An aspartate near the end of a helix marks this site on a DUF2513 domain-containing protein from Pseudomonas: backbone groups from both CDR1 and CDR2 of the starting nanobody hydrogen-bond to it. All structures and binding outcomes here are computed predictions, not measurements.

Target: MQRRKELALRILVLIEDMDRGSGVDERNVSNNIGGSPAAFEVDIHYHLGLLASGGFLRVEMQPSTSVSIYHMTWAGHDLLDKLVKEVQ

Starting nanobody: EVQLVESGGGVVQPGGSLRLSCAASGFPISKNALYWYRQAAGIERELIARIAGSGYIGYVDSVKGRFTISRDNSENTMYLQMNSLRAEDTGLYYCAKFGFEPGPNGELLIWGQGTLVTVSS

Predicted structure:
Amino acid sequence: MQRRKELALRILVLIEDMDRGSGVDERNVSNNIGGSPAAFEVDIHYHLGLLASGGFLRVEMQPSTSVSIYHMTWAGHDLLDKLVKEVQ
Amino acid sequence: EVQLVESGGGVVQPGGSLRLSCAASGFPISKNALYWYRQAAGIERELIARIAGSGYIGYVDSVKGRFTISRDNSENTMYLQMNSLRAEDTGLYYCAKFGFEPGPNGELLIWGQGTLVTVSS
């Protein structure tokens, strides 16, 4: 698996767009990122893990479904700011 | 078809104000990240402000306290209120939408045509 800045940016934009305070389900990330979700699902999961371990997302398990829920952190918003500034 | 149309640019004196509009069609602005960029002559476009679908707002330091991004979901229109304008604010102002599928050349943003803001005495 390789780090992809453009995929990290797409994930952060999606989570910032969708999080209304309750976080974002990993399945909603996969379903809304575009392309073939099955072909990207492992790569999306890998990047969610990188972002979470770096402190850019906080992860919790949703009790009702046992799926991972992701929340933007202060550092996650800052990373998004930096990455968007680099978009031409 | 996704379209973004900017308006409200014009000529103002230093210290003046303008309000730019970005009329969106083909998608709901309430569910999409939108951006204001500007481009001075001979310089690359620079981000100045963003609003996420959730309502999260970010500004670059050079416009904080002077510019205010907002949106009206019923009009499907984003706004940029620009106060205390300076000569260095002169340029083409673009709104943009984040696309979740990269374009053929890796494009991540869908752009409007731009509206010209000129700040001069």

Numbering is sequential along each chain and follows no antibody scheme. The aspartate is target Asp17. Nearby, binder Arg50 forms salt bridges with target Glu16 and Asp81, the framework rests against target Val84 and Lys85, and CDR3 covers the surface around target Arg10 and Val13. Every edit is to the binder, and each design is compared with its parent, the best design so far.

Design 1 is F100Q. In CDR3, Phe100 lies against target Val13 and Leu14, and its backbone hydrogen-bonds to target Arg10. Is the prediction a gain, a loss or a wash?

Result: A gain, and F100Q is carried forward. Gln100 only grazes target Arg10, Asn32, Ile33 and Gly34, while binder Phe98 trades target Arg10 for Val87. The contacts do not readily explain the gain, though the bulky ring may have constrained the loop awkwardly.

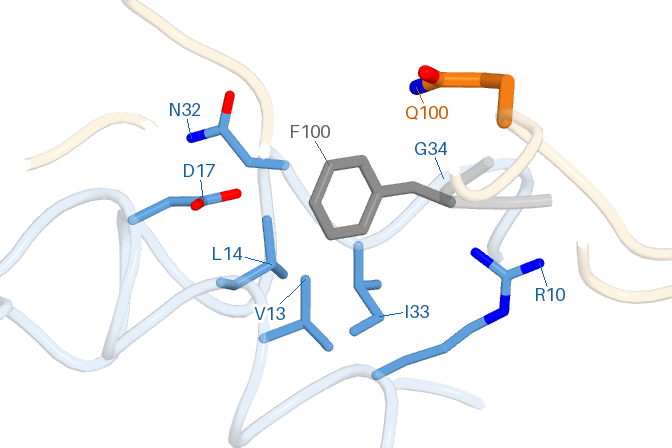
F100Q, with the old side chain in gray, the new one in orange, and target residues including Arg10, Val13, Leu14 and Gly34 in blue. Only one of the repeated predictions is pictured each time, with dashes for its possible hydrogen bonds; the text counts only contacts that most of the models share.

Design 2 is L109F. Leu109 of CDR3 touches target Val87. Is the variant predicted to be a poorer binder than the parent?

Result: Yes, a poorer one, so leucine stays. Phe109 still meets target Val87, and some contacts form elsewhere, but binder Ala33, Arg50 and Ala52 lose their contacts with target Asp17, Leu80 and Glu16, respectively. Accommodating the ring may shift the binder away from the center of the site.

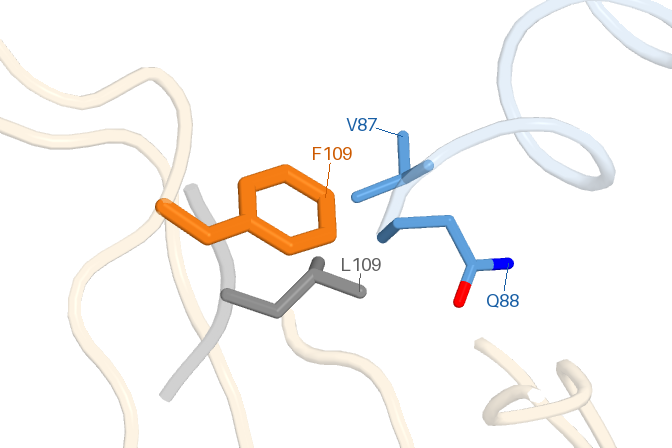
L109F beside target Val87 and Gln88.

Design 3 is G53S. The backbone of Gly53, in CDR2, hydrogen-bonds to target Asp17 and Arg20. Does the variant lose predicted affinity?

Result: Yes, a great deal, and the parent stands. The binder cannot be placed reliably, so its new contacts are unknown. This close approach probably needs either the small size of glycine or its unusual backbone angles.

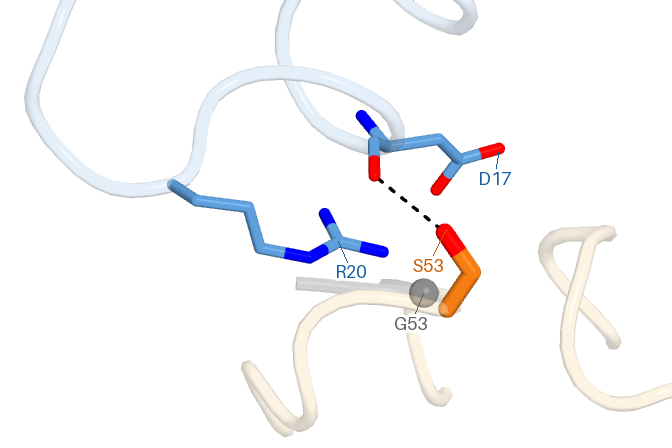
G53S beside target Asp17 and Arg20.

Design 4 is A33R. Ala33 of CDR1 makes a backbone hydrogen bond to target Asp17. Is there any predicted binding penalty?

Result: Yes, a large one, and alanine is kept. No dependable binding pose emerges. Although arginine complements the charge of the acidic patch, there is probably too little room for it.

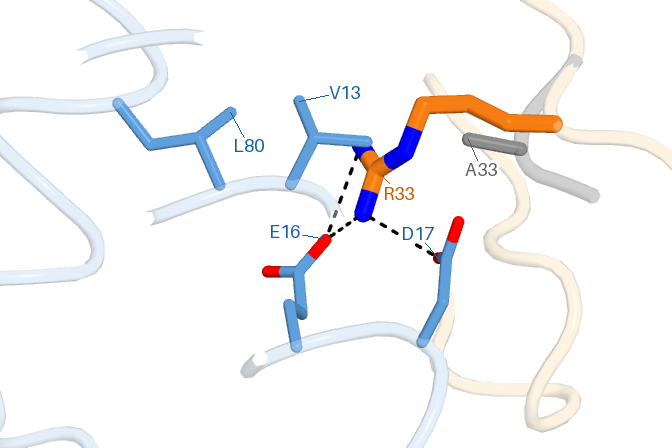
A33R with target Val13, Glu16, Asp17 and Leu80.

Design 5 is S54K/F98W. Ser54 of CDR2 hydrogen-bonds to the backbone of target Glu16 and Asp17 and lies against Asp17 and Arg20. Phe98 of CDR3 contacts target Leu9, Val13 and Val87. With these edits, would the binder be expected to hold on more firmly?

Result: No, far less firmly, and neither edit is kept. The modelled complex is too uncertain to interpret. Lysine may forfeit the short hydrogen bond of serine, or tryptophan may overfill the hydrophobic patch, but this design cannot separate the effects.

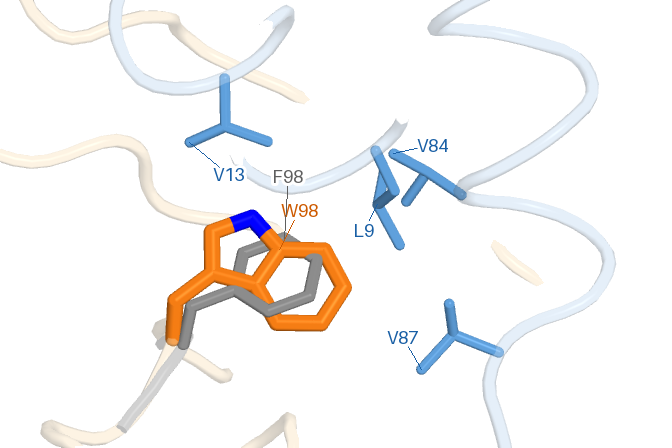
F98W, with the variant laid onto the parent's pose, near target Leu9, Val13, Val84 and Val87.

Design 6 is G99R. Gly99 of CDR3 hydrogen-bonds through its backbone to target Arg10. What happens to predicted binding?

Result: It improves, and G99R joins F100Q in the parent. Arg99 has no lasting contact with the target. Binder Pro102 gains contact with target Arg10, while binder Phe98 and Leu108 leave target Val87 and Glu6, respectively. The benefit may be indirect, arising from a less flexible loop or from added positive charge near an acidic target.

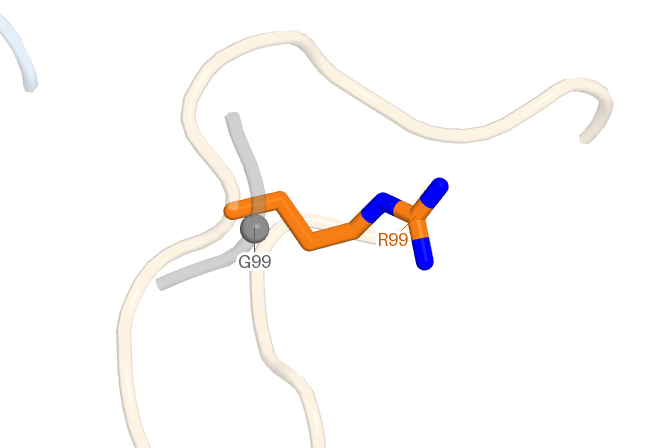
G99R, with no target residue close enough to be drawn.

Design 7 is L108W. Leu108 of CDR3 rests on target Val87. Gain, loss or wash for computed binding?

Result: A large loss, so Leu108 remains. The prediction settles on no trustworthy pose. A plausible reason is that the rigid indole cannot fit where leucine sits between the loop and the target.

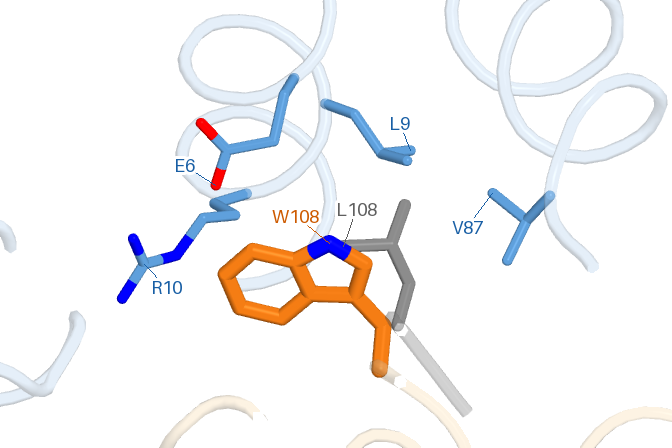
L108W among target Glu6, Leu9, Arg10 and Val87.

Design 8 is Y56T/L109F. Tyr56 of CDR2 lies against target Glu16 and His77, and binder Leu109 against target Val87. Is this a poorer binder than the parent in the model?

Result: Yes, far poorer, and both edits are dropped. Thr56 only brushes target Glu16 and no longer reaches His77, while binder Phe109 stays on target Val87. Despite new contacts elsewhere, binder Ser30 and Gly53 lose their backbone hydrogen bonds to target Arg20. Threonine may be too short, but L109F is unfavorable alone in design 2 and may share the blame.

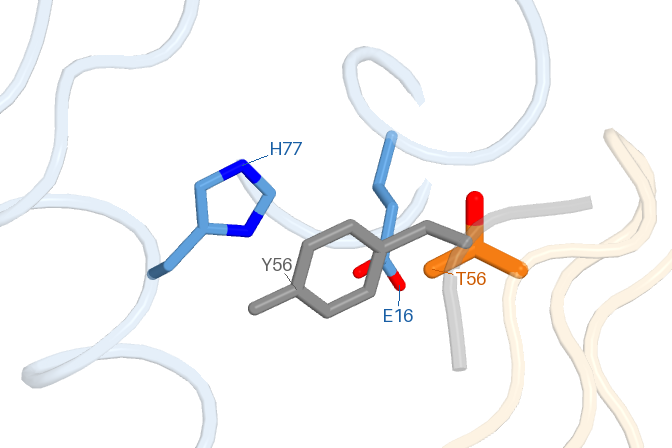
Y56T beside target Glu16 and His77.

Design 9 is Q100S/E101A. In CDR3, Gln100 skims target Arg10, Asn32, Ile33 and Gly34, and its neighbor Glu101 touches target Gly34. Does the variant lose modelled affinity?

Result: No, it gains affinity and becomes the parent. The backbone of Ser100 hydrogen-bonds to target Arg10 and to the backbone of target Gly34. Ala101 keeps the Gly34 contact, and binder Leu108 regains target Glu6. Smaller side chains may let the loop settle closer, outweighing a new like-charge approach between binder Arg71 and target Arg20. Neither edit can be credited alone.

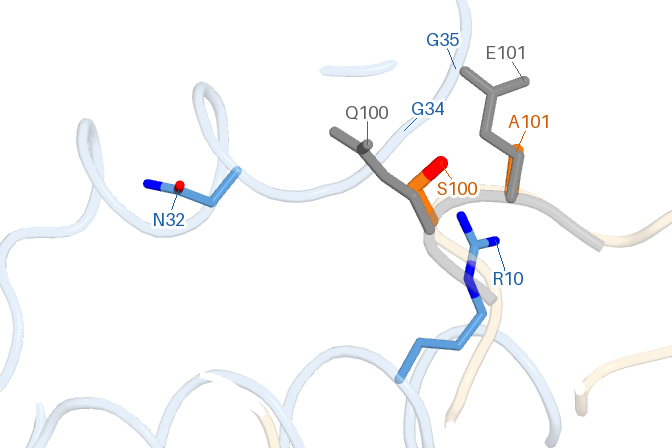
Q100S/E101A with target Arg10, Asn32, Gly34 and Gly35.

Design 10 is A52H. Ala52 of CDR2 sits against target Glu16. Is any binding penalty predicted?

Result: Yes, a heavy one, and the parent is unchanged. No reliable docked arrangement is found. The methyl group of alanine probably occupies a space too tight for a ring.

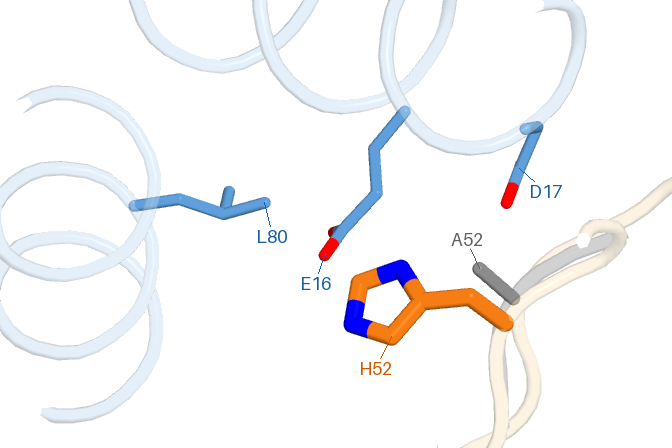
A52H near target Glu16, Asp17 and Leu80.

Design 11 is A33K/L108T. Binder Ala33 has its backbone hydrogen bond to target Asp17, and binder Leu108 touches target Glu6 and Val87. Would the edited binder be predicted to grip more firmly?

Result: No, much less firmly, and both edits are set aside. The pose is too doubtful to supply contacts. Lysine may crowd position 33, as proposed for arginine, and threonine may cover less of the target than leucine does. Either or both could be responsible.

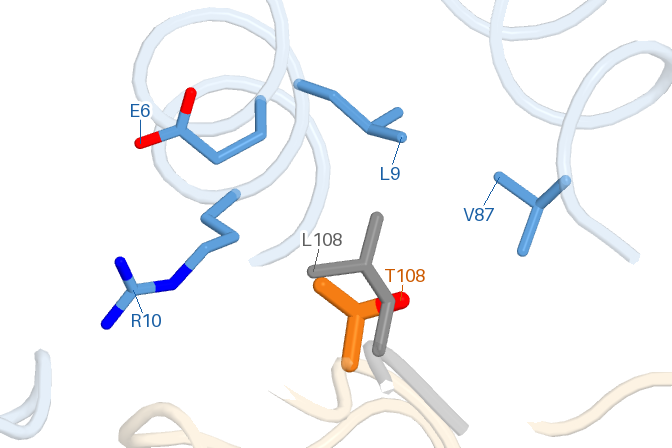
L108T, with the variant laid onto the parent's pose, near target Glu6, Leu9, Arg10 and Val87.

Design 12 is Y56H. Binder Tyr56 still rests on target Glu16 and His77. What happens to computed binding with histidine there?

Result: It gets weaker, so tyrosine stays. His56 touches the same target residues, and binder Ser54 adds contact with target Arg20, so the contacts alone do not account for the loss. The smaller ring may cover this surface less well.

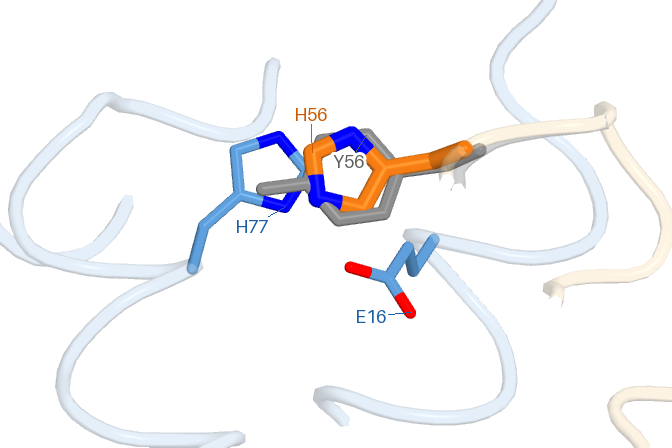
Y56H beside target Glu16 and His77.

Design 13 is F98L. In this parent, Phe98 spans target Leu9, Val13 and Val84. Does the model give a gain, a loss or a wash?

Result: A large loss, and Phe98 is retained. Of those partners, Leu98 keeps only Val13. Hydrogen bonds appear elsewhere, but those from binder Gly53 to target Arg20 and from binder Ser100 to target Gly34 disappear. Leucine is hydrophobic too, yet it seems to lack the reach to bridge the target helices.

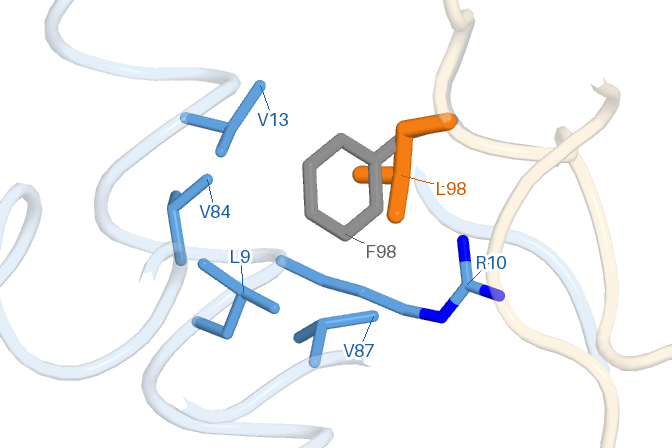
F98L among target Leu9, Arg10, Val13, Val84 and Val87.

Design 14 is A52Y. Binder Ala52 contacts target Glu16. Is the variant expected to bind more poorly than the parent?

Result: Yes, far more poorly, and alanine stays. As with histidine, the binder has no credible placement, which supports the inference that position 52 has little spare room.

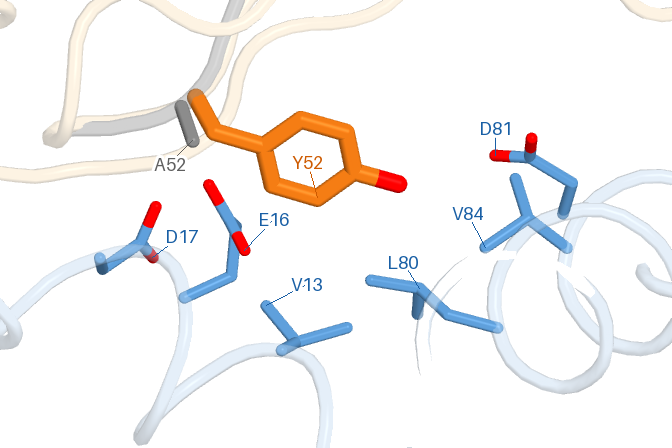
A52Y with target residues including Glu16, Asp17, Leu80 and Asp81.

Design 15 is A33R, now on the parent carrying Arg99, Ser100 and Ala101. The Ala33 backbone still hydrogen-bonds to target Asp17. Is predicted affinity lost in this setting?

Result: Yes, by a wide margin, and the edit is discarded. This time Arg33 can be seen touching target Val13 and Asp17 and forming salt bridges with Glu16 and Asp17. However, binder Tyr35 and Tyr37 lose their hold on target Val84, and binder Ser30 loses its hydrogen bond to target Arg20. The long side chain appears to win its salt bridges by prying other parts of the interface apart.

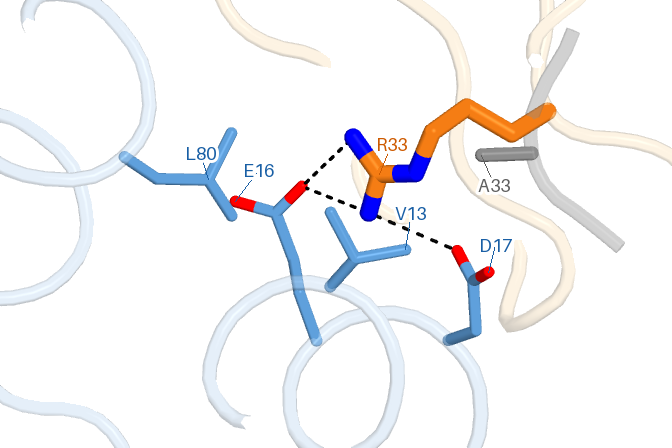
A33R near target Val13, Glu16, Asp17 and Leu80.

Design 16 is F98L/L109F. Binder Phe98 lies on target Leu9, Val13 and Val84, and binder Leu109 on target Val87. Is there a computed penalty for exchanging these side chains?

Result: Yes, a large one, and the parent stands. Leu98 touches target Arg10 and Val13, Phe109 moves to target Gln88, and binder Ser100 loses its backbone bond to target Gly34. Each edit is also unfavorable alone, and a ring at 109 apparently cannot replace the ring at 98.

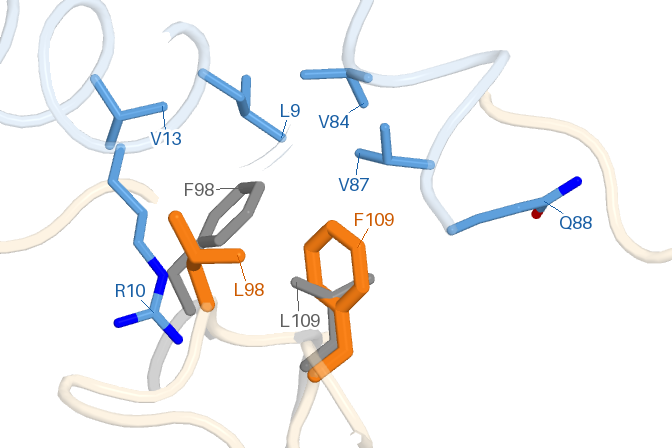
F98L/L109F with target residues including Leu9, Val13, Val84, Val87 and Gln88.

Design 17 is R99G. Binder Arg99 has no persistent partner on the target. With glycine restored, would the modelled binder hold on more firmly?

Result: No, far less firmly, so arginine is kept. Gly99 regains its backbone hydrogen bond to target Arg10, but binder Ser100 and Ala101 lose target Gly34, and binder Phe98 loses target Val84. Together with design 6, this suggests that residue 99 helps set the loop shape on which its neighbors depend.

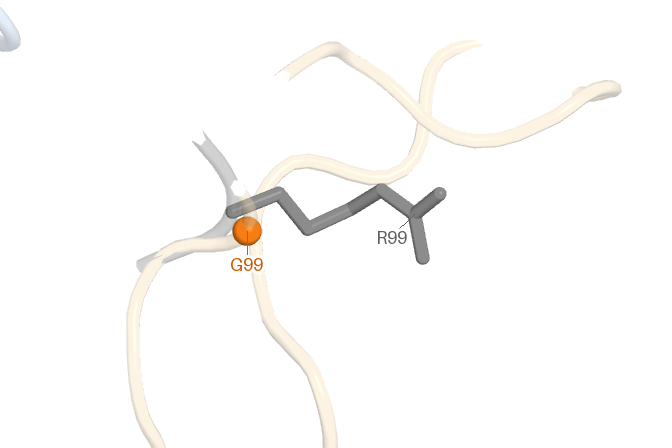
R99G, with no target residue near enough to appear.

Design 18 is Y56F, which removes the hydroxyl from the binder ring lying on target Glu16 and His77. What happens to predicted binding?

Result: It gets much weaker, and Tyr56 remains. Phe56 keeps the same partners, and binder Glu44 leaves target Gln88, which hardly explains so large a drop. Since histidine costs less, a polar group on the ring may matter beside these polar target residues, although no specific hydrogen bond is evident.

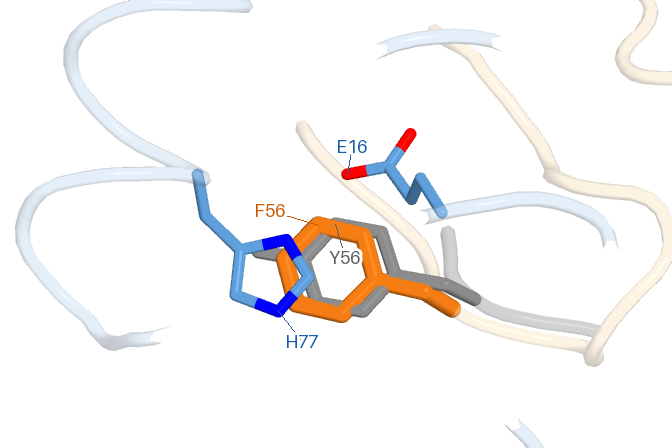
Y56F beside target Glu16 and His77.

Design 19 is K31I. Lys31 of CDR1 makes only glancing contact with target Asp17. Is the expected effect a gain, a loss or a wash?

Result: A wash, and the parent is kept. Ile31 lightly brushes target Asp17 and Arg20, and binder Glu44 gains a hydrogen bond to target Gln88. Position 31 is probably peripheral enough to accept either side chain.

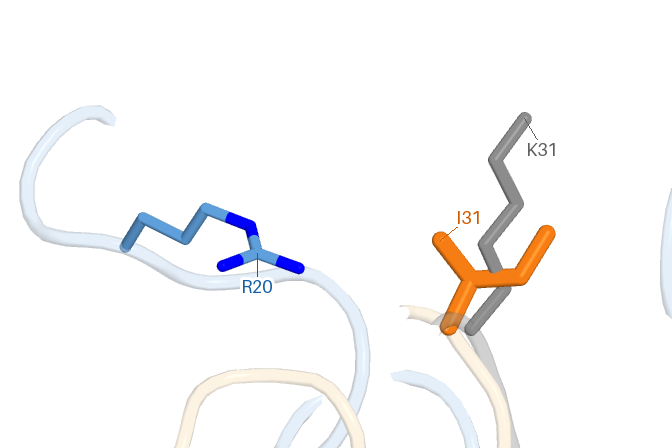
K31I near target Arg20.

The best overall is design 9, which differs from the start by G99R/F100S/E101A. It is predicted to bind far better than the starting nanobody, and its interface is modelled with moderate confidence.

Final nanobody: EVQLVESGGGVVQPGGSLRLSCAASGFPISKNALYWYRQAAGIERELIARIAGSGYIGYVDSVKGRFTISRDNSENTMYLQMNSLRAEDTGLYYCAKFRSAPGPNGELLIWGQGTLVTVSS

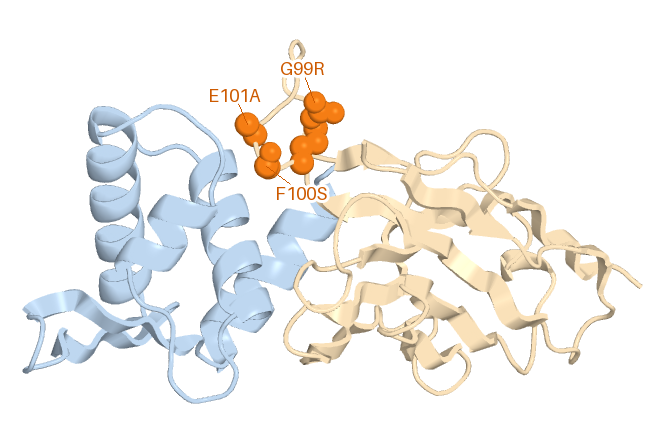
The whole final complex, with the target in pale blue, the binder in pale orange and the side chains that differ from the start as orange spheres.

Around target Glu16 and Asp17, the predictions favor small binder residues that let the backbone come close: Ala33, Ala52 and Gly53. Binder Ser54 adds hydrogen bonds and Arg50 supplies salt bridges, while framework Tyr35, Tyr37 and Leu47 hold target Val84, though none of these is tested alone. Against target Glu16 and His77, the preferred residue at binder position 56 is tyrosine, with both its ring and its hydroxyl.

In CDR3, the predictions favor phenylalanine at 98 to span target Leu9, Val13 and Val84, and leucines at 108 and 109 beside target Val87. They prefer arginine over glycine at 99, followed by the small pair Ser100 and Ala101 against target Gly34. The changes to avoid are added bulk at binder positions 33, 52 and 53, aromatic rings at 108 and 109, and trimmed side chains at 56 and 98. Even a new salt bridge is a poor trade here when it comes at the expense of the surrounding fit.